# Mutating a nanobody against an MG284/MPN403 family protein

The surface this nanobody covers on its target, an MG284/MPN403 family protein from Ureaplasma, is largely helical and mixes aromatic and aliphatic side chains with charged ones. All structures here are computational models, and effects on binding are inferred from their interfaces rather than measured.

Target sequence: MPVITPKVAQIRTIFQEYKKARHQLKALDIINEYSPSIATNVTQSIKWSKTLVEYTQIILNNMSREGSEILTHLYINEFQAKQLNYSPSSFYVKHKKAVDEFISLLNIYPSFAEKLFPNTPIIF

Starting nanobody: QVQLQESGGGLVQAGGSLRLSCAASRSISSFNSMNWYRQPPGMQRELVATIFDEDLTFYADSVKGRFTISRDRARNTVYLQMNSLKPEDTGVYYCNARDWTGSKTEPVQYWGQGTQVTVSS

Modelled complex:
Amino acid sequence: MPVITPKVAQIRTIFQEYKKARHQLKALDIINEYSPSIATNVTQSIKWSKTLVEYTQIILNNMSREGSEILTHLYINEFQAKQLNYSPSSFYVKHKKAVDEFISLLNIYPSFAEKLFPNTPIIF
Amino acid sequence: QVQLQESGGGLVQAGGSLRLSCAASRSISSFNSMNWYRQPPGMQRELVATIFDEDLTFYADSVKGRFTISRDRARNTVYLQMNSLKPEDTGVYYCNARDWTGSKTEPVQYWGQGTQVTVSS
């Protein structure tokens, strides 16, 4: 488990919200197959889910490939750090760099981040 | 299929301005986001600006404060106003749209053909 710092805690919450948004969108897809009229009533609640997913993907695509892969493996695919091909000391450095890079891009628009991730305080 | 057509590119002196347009063959209100990318000579395509359906915007650090993305829903057109242009802004600019119609798990992306922007010193 990576060391829990305020930035790491923020990242974990953001990717938890990302995964929840993807699950919501998948569930709506199933509901729409069985009952399209119910799916219409849910459309407003999924509006931010699509934007949250797209924004998170935009950030991941604009950071370094190595950093993006580390965050994806740990926080989206939920691999353990030992399943990544790094020594413990190398992992610590590269993980910190990836977290810092993600948060730096997120902080370009802090009011947008607050709207999408209201339960996550902005950390510089 | 969705057609995106960019226009407004050209040659401009450093410090100058250009406005790019992207006309869509389908209502732009049906896309969750519209985006501008650019590909500098010999480099990978990079994101420049995004506008979401909620009028929320995102800009790359390199263009923030100089570029503005906007849209006209009645004309199905997205714009990129580029001010204070630098030689580093030279590249092919692509319009992109993300569409969730037909899928609730992943968006489909549509790309325009691109328009050349050349900024001379």

Numbering is sequential along each chain. The binder's CDR2 lies across target Trp48, Tyr55, Ile58, Tyr109 and Phe112, while CDR1 and CDR3 meet at target Glu54. Each variant is compared with the template, the best design so far, and all mutations are in the binder.

## Tyr59Pro

Tyr59Pro is predicted to be severely damaging. Binder Tyr59 packs against target Tyr109 and hydrogen bonds to it through the backbone, whereas the variant has no reliable pose. Proline removes both the aromatic ring and the amide hydrogen, and either loss could matter.

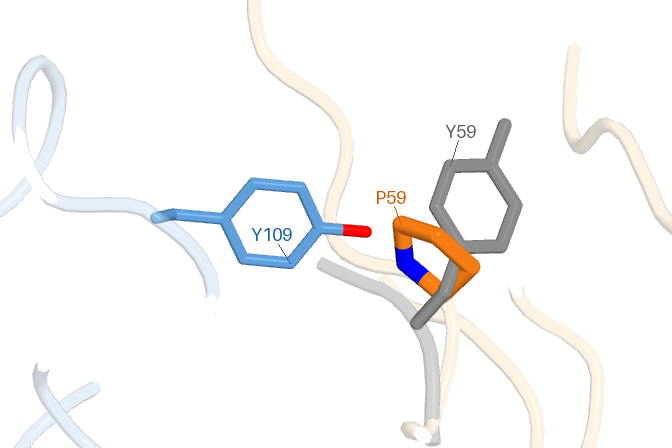
Tyr59Pro overlaid on the earlier pose beside target Tyr109, with the old side chain gray, the new one orange and target residues blue. Only one of the repeated predictions is pictured each time, with dashes for its possible hydrogen bonds; the text follows the consensus of the predictions, so the two can differ.

## Ser33Thr

Ser33Thr is expected to reduce affinity sharply. Ser33 in CDR1 hydrogen bonds to target Glu54, and with threonine the complex cannot be modelled confidently. Since the hydroxyl survives, the added methyl group may disturb the geometry of that bond.

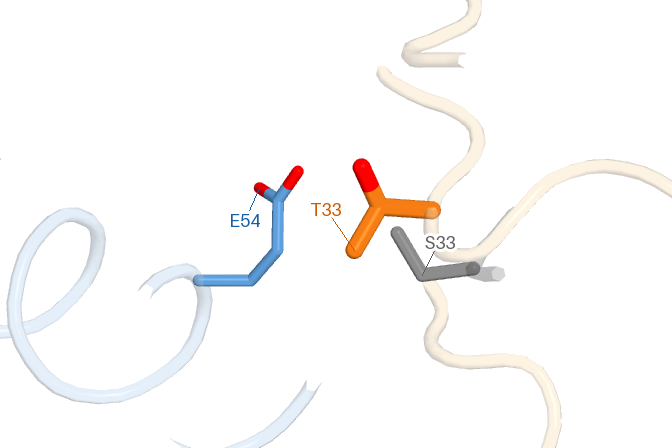
Ser33Thr beside target Glu54.

## Ser33Glu

With Ser33Glu, the nanobody is predicted to bind far more weakly. No dependable pose emerges, plausibly because a hydrogen-bond donor gives way to a carboxylate facing the like charge of target Glu54.

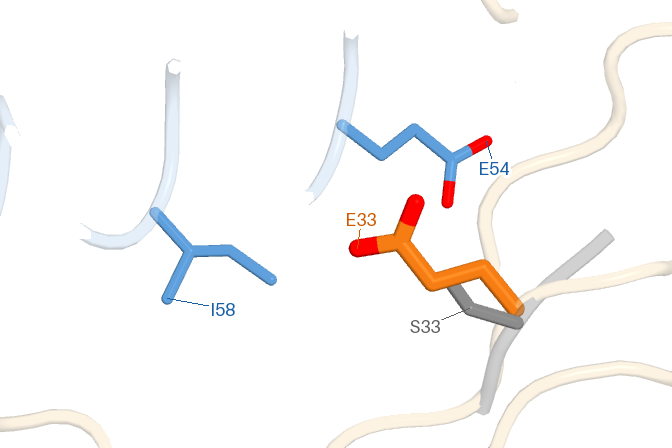
Ser33Glu laid onto the earlier pose, near target Glu54 and Ile58.

## Phe58Arg and Thr105Phe

Together, Phe58Arg and Thr105Phe are predicted to be very damaging. In the template, Phe58 rests on target Tyr55, Ile58 and Tyr109, and Thr105 on target Lys26; the variant's placement is uncertain. A charge in that hydrophobic patch seems unfavorable, but the two effects cannot be separated.

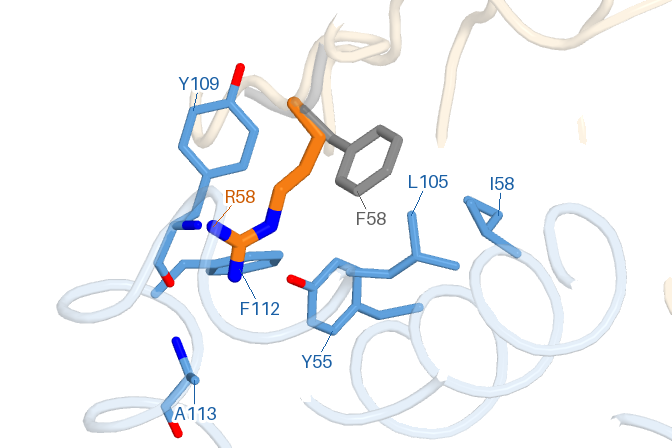
Phe58Arg on the earlier pose, among target Tyr55, Ile58, Tyr109 and Phe112.

## Ser33Ala and Phe52Tyr

A large drop in affinity is expected from Ser33Ala with Phe52Tyr, and no convincing pose is found. Alanine lacks the hydroxyl that bonds to target Glu54, while tyrosine adds one to a ring packed against target Thr51, Glu54, Tyr55 and Phe112. Either could be responsible.

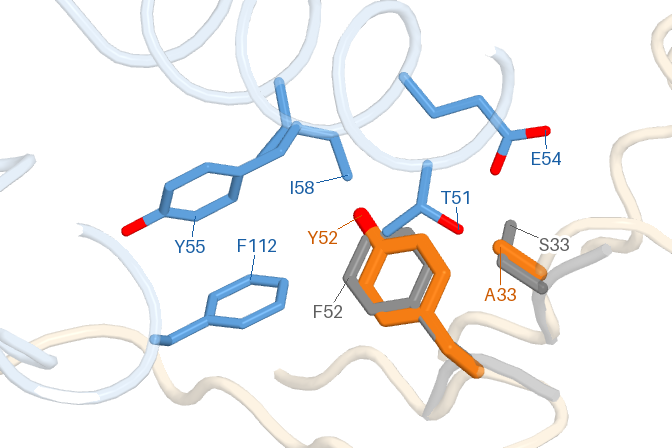
Phe52Tyr and Ser33Ala on the earlier pose, with target Thr51, Glu54, Tyr55 and Phe112.

## Thr105Ser

Thr105Ser is predicted to be advantageous. Thr105 in CDR3 leans on target Lys26, but serine has no lasting contact, and the pose shifts. Binder Asp53 gains a salt bridge to target Lys47, Leu56 reaches target Tyr55, and Thr57 hydrogen bonds to target Asn107, while binder Asn32 loses its bonds to target Thr51 and Glu54. The benefit seems indirect, arising from the reseated CDR2. This variant becomes the template.

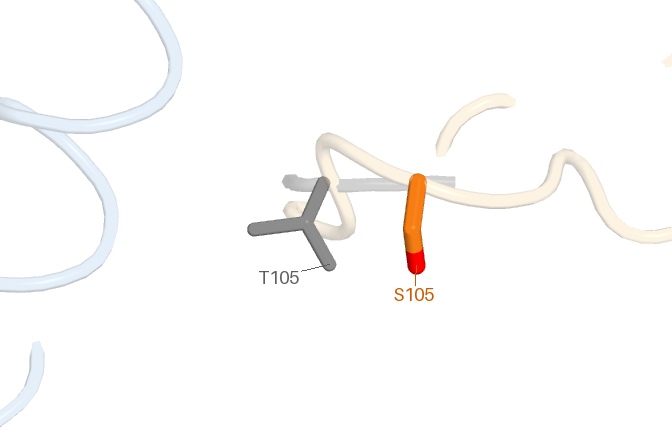
Thr105Ser with the old binder laid onto the new pose, and no target residue close enough to draw.

## Thr57Lys and Gln109Asp

The pair Thr57Lys and Gln109Asp is expected to enhance affinity. Where Thr57 bonds to target Asn107, Lys57 makes backbone hydrogen bonds to target Tyr55 and Ser111 and packs on target Tyr109. Binder Leu56 adds target Ser111 and Lys115, and Asn32 regains target Glu54, although contacts with target Thr51 and Leu105 are lost. Binder position 109 has no steady contact before or after, which points to the lysine without isolating it. Both mutations are carried forward.

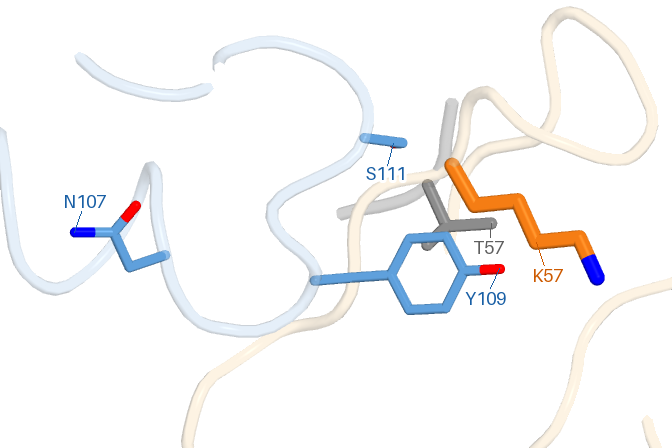
Thr57Lys with target Asn107, Tyr109 and Ser111.

## Leu56Ile

The Leu56Ile variant is predicted to bind more tightly. Isoleucine keeps leucine's contacts with target Tyr55, Ser111, Phe112 and Lys115 and adds target Trp48. The two side chains are isomers, so the gain probably reflects a better shape for this aromatic patch. Ile56 joins the template.

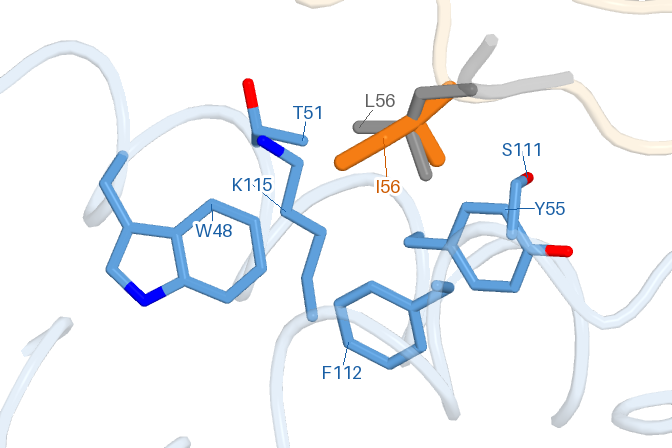
Leu56Ile among target Trp48, Tyr55, Ser111, Phe112 and Lys115.

## Phe52Leu

Phe52Leu is expected to reduce affinity greatly. The CDR2 phenyl ring covers target Thr51, Glu54 and Tyr55, whereas leucine touches only target Ile58. The pose shifts and binder Asn32 loses target Lys50 and Glu54. Hydrophobicity alone appears insufficient here, and the ring's shape may set how the binder sits.

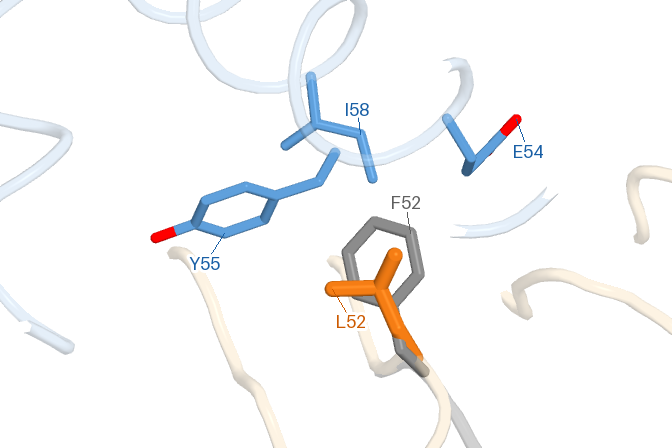
Phe52Leu with the old binder laid onto the new pose, near target Glu54, Tyr55 and Ile58.

## Lys57Thr

The reversion Lys57Thr is predicted to be highly damaging. Threonine keeps the backbone bond to target Tyr55 but loses the one to target Ser111, along with the packing on target Tyr109. Because binder Asp109 stays, this isolates the value of Lys57 in the present template. Its long side chain probably lies against the tyrosine ring and steadies the backbone.

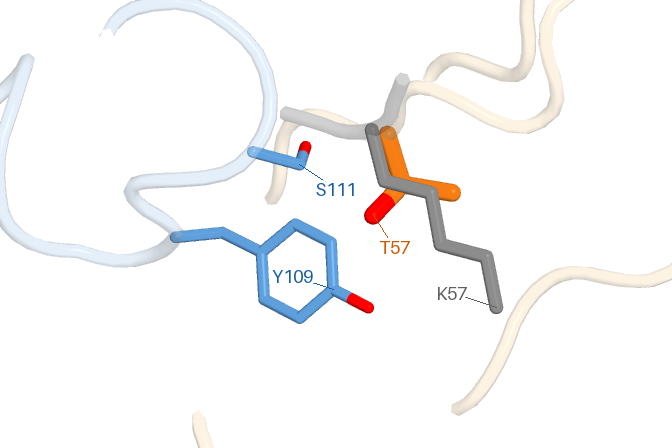
Lys57Thr beside target Tyr109 and Ser111.

## Glu54Ser

Much weaker binding is predicted for Glu54Ser. The binder's own Glu54 hydrogen bonds to target Thr51, which serine only grazes, and binder Lys57 also loses its backbone bond to target Tyr55. Serine is presumably too short to hold this part of CDR2 in place.

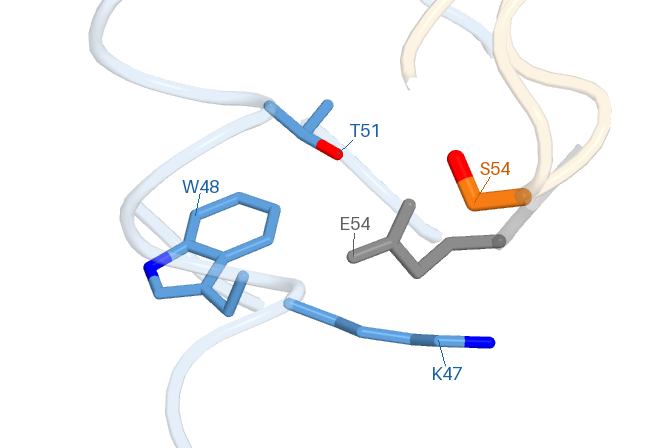
Binder Glu54Ser near target Lys47, Trp48 and Thr51.

## Trp100Phe

Trp100Phe is predicted to be tolerated, with affinity essentially unchanged. Trp100 in CDR3 packs on target Lys50 and Val53 and hydrogen bonds to target Glu54. Phenylalanine keeps the packing and merely rests against Glu54, but gains a backbone bond to Lys50, which may compensate. The template retains tryptophan.

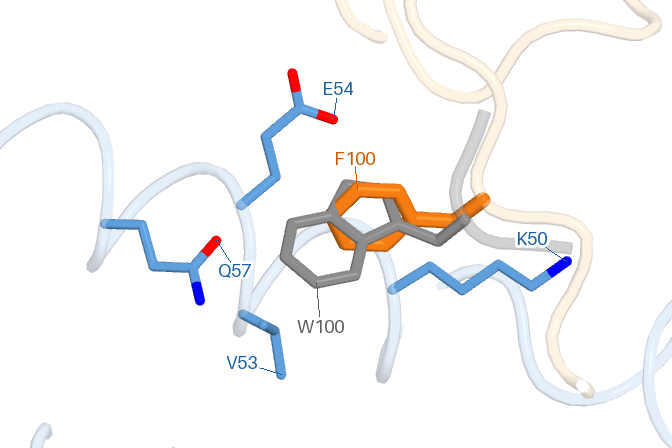
Trp100Phe with target Lys50, Val53, Glu54 and Gln57.

## Trp100Leu

Trp100Leu leaves the expected affinity about level. Leucine also packs on target Lys50 and Val53 and bonds to Lys50 through the backbone, with no contact to target Glu54. Hydrophobic cover therefore seems sufficient at this position, even without a ring. The template is unchanged.

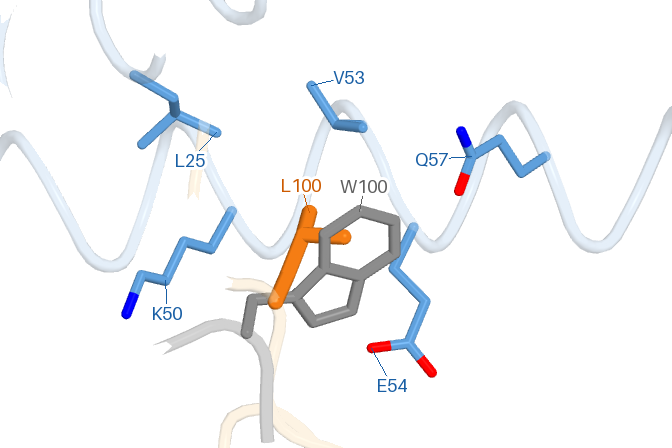
Trp100Leu with target Leu25, Lys50, Val53 and Glu54.

## Thr50Ile and Phe58Pro

Combining Thr50Ile with Phe58Pro is predicted to weaken binding substantially. Ile50 adds target Tyr55 to threonine's contact with target Ile58. Pro58 gives up phenylalanine's packing on target Tyr55, Ile58, Asn62 and Leu105, meeting target Tyr109 and Phe112 instead as the pose shifts. Losing the ring and constraining the backbone is a likely cause, though neither mutation is tested alone.

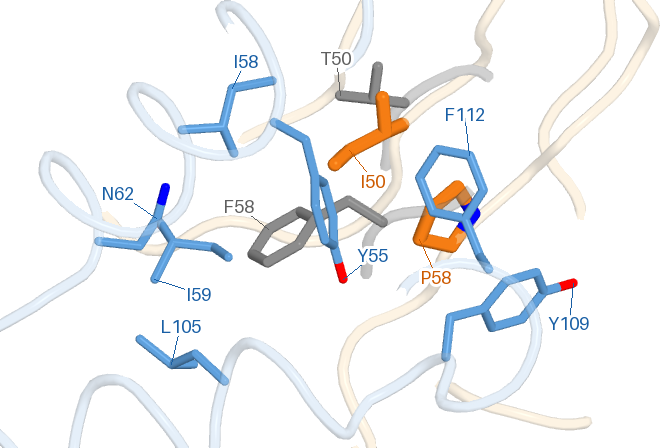
Phe58Pro and Thr50Ile among target Tyr55, Ile58, Asn62, Leu105, Tyr109 and Phe112.

## Phe52Trp and Gly102Asp

Phe52Trp with Gly102Asp is expected to reduce affinity markedly. Tryptophan keeps phenylalanine's partners, adding target Ile58 and a hydrogen bond to target Glu54, yet binder Ile56 and Lys57 both lose target Tyr55. Gly102 only brushes target Asp29, and Asp102 has no steady contact. The larger ring may displace CDR2, or the two aspartates may repel.

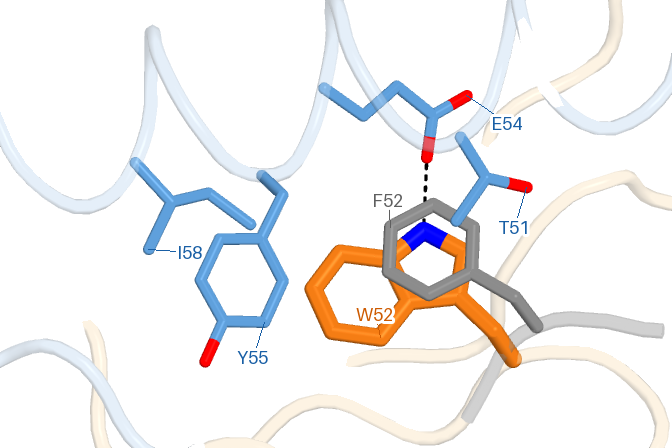
Phe52Trp with target Thr51, Glu54, Tyr55 and Ile58.

## Ile56Tyr and Thr101Asp

The variant carrying Ile56Tyr and Thr101Asp is predicted to bind much more weakly. Relative to isoleucine, Tyr56 gains target Thr51 but loses target Tyr55 and Lys115. Hydrogen bonds from binder Lys57 to target Ser111 and from Trp100 to target Glu54 also disappear. Position 101 goes from no steady contact to a marginal one with target Lys50. Tyrosine may be too bulky, but the aspartate could contribute.

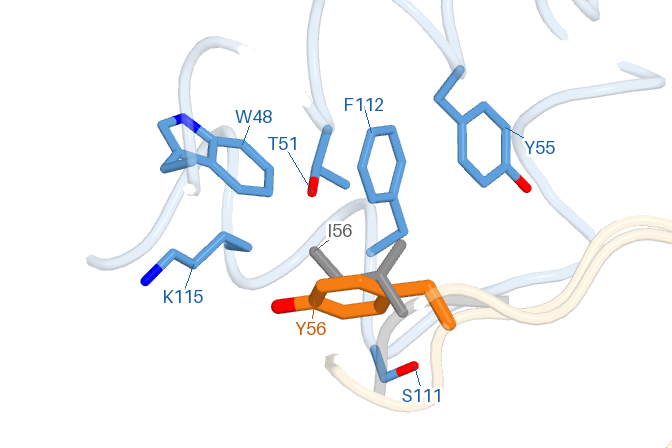
Ile56Tyr among target Trp48, Thr51, Tyr55, Phe112 and Lys115.

## Ser33Leu

Ser33Leu is predicted to be damaging. Leucine replaces the hydrogen bond to target Glu54 with packing on target Glu54 and Ile58, and in the shifted pose binder Asn32 loses its bond to that glutamate too. The penalty is milder than with threonine or glutamate, though on a different template. All three suggest that the site suits a small, well-aligned hydroxyl.

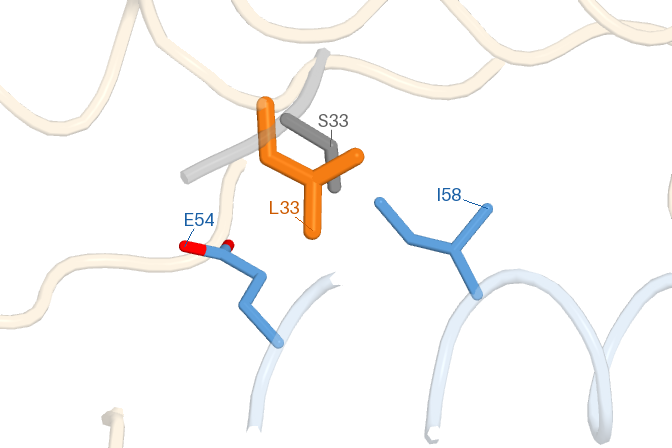
Ser33Leu with the old binder laid onto the new pose, beside target Glu54 and Ile58.

## What the target wants from a binder

The best design carries Leu56Ile, Thr57Lys, Thr105Ser and Gln109Asp. Its interface is confidently modelled, and it is predicted to bind far more tightly than the starting nanobody.

Final nanobody: QVQLQESGGGLVQAGGSLRLSCAASRSISSFNSMNWYRQPPGMQRELVATIFDEDIKFYADSVKGRFTISRDRARNTVYLQMNSLKPEDTGVYYCNARDWTGSKSEPVDYWGQGTQVTVSS

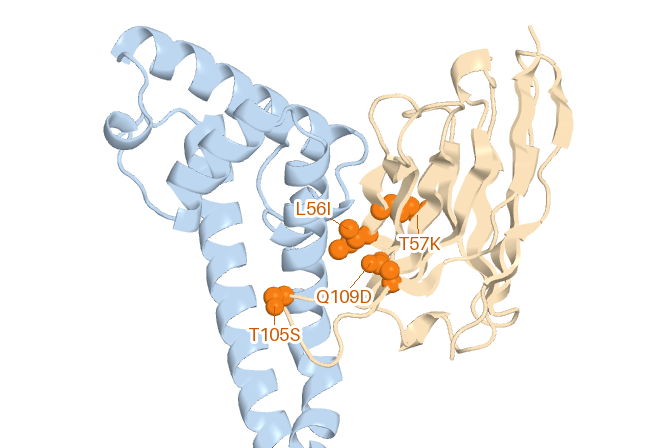
The final complex, with the target pale blue, the binder pale orange and side chains that differ from the start as orange spheres.

The predictions favor an interface carried by CDR2, with Phe52 over target Thr51 and Tyr55, a branched Ile56 against target Trp48 and Phe112, and a long Lys57 beside target Tyr109. Binder Tyr59 is worth keeping, as is probably Phe58, although it is changed only in double mutants.

Among polar contacts, the models favor binder Ser33 bonding to target Glu54, and a glutamate at binder position 54 to reach target Thr51, with binder Asp53 pairing with target Lys47. CDR3 appears more permissive: tryptophan, phenylalanine or leucine serves at position 100, and serine is preferred to threonine at 105.

The predictions argue against proline in this stretch of CDR2, larger or acidic residues at binder position 33, leucine at 52 and the shorter side chains tried at 54 and 57. Less certainly, they also disfavor larger rings at 52 and 56 and a charge at 58.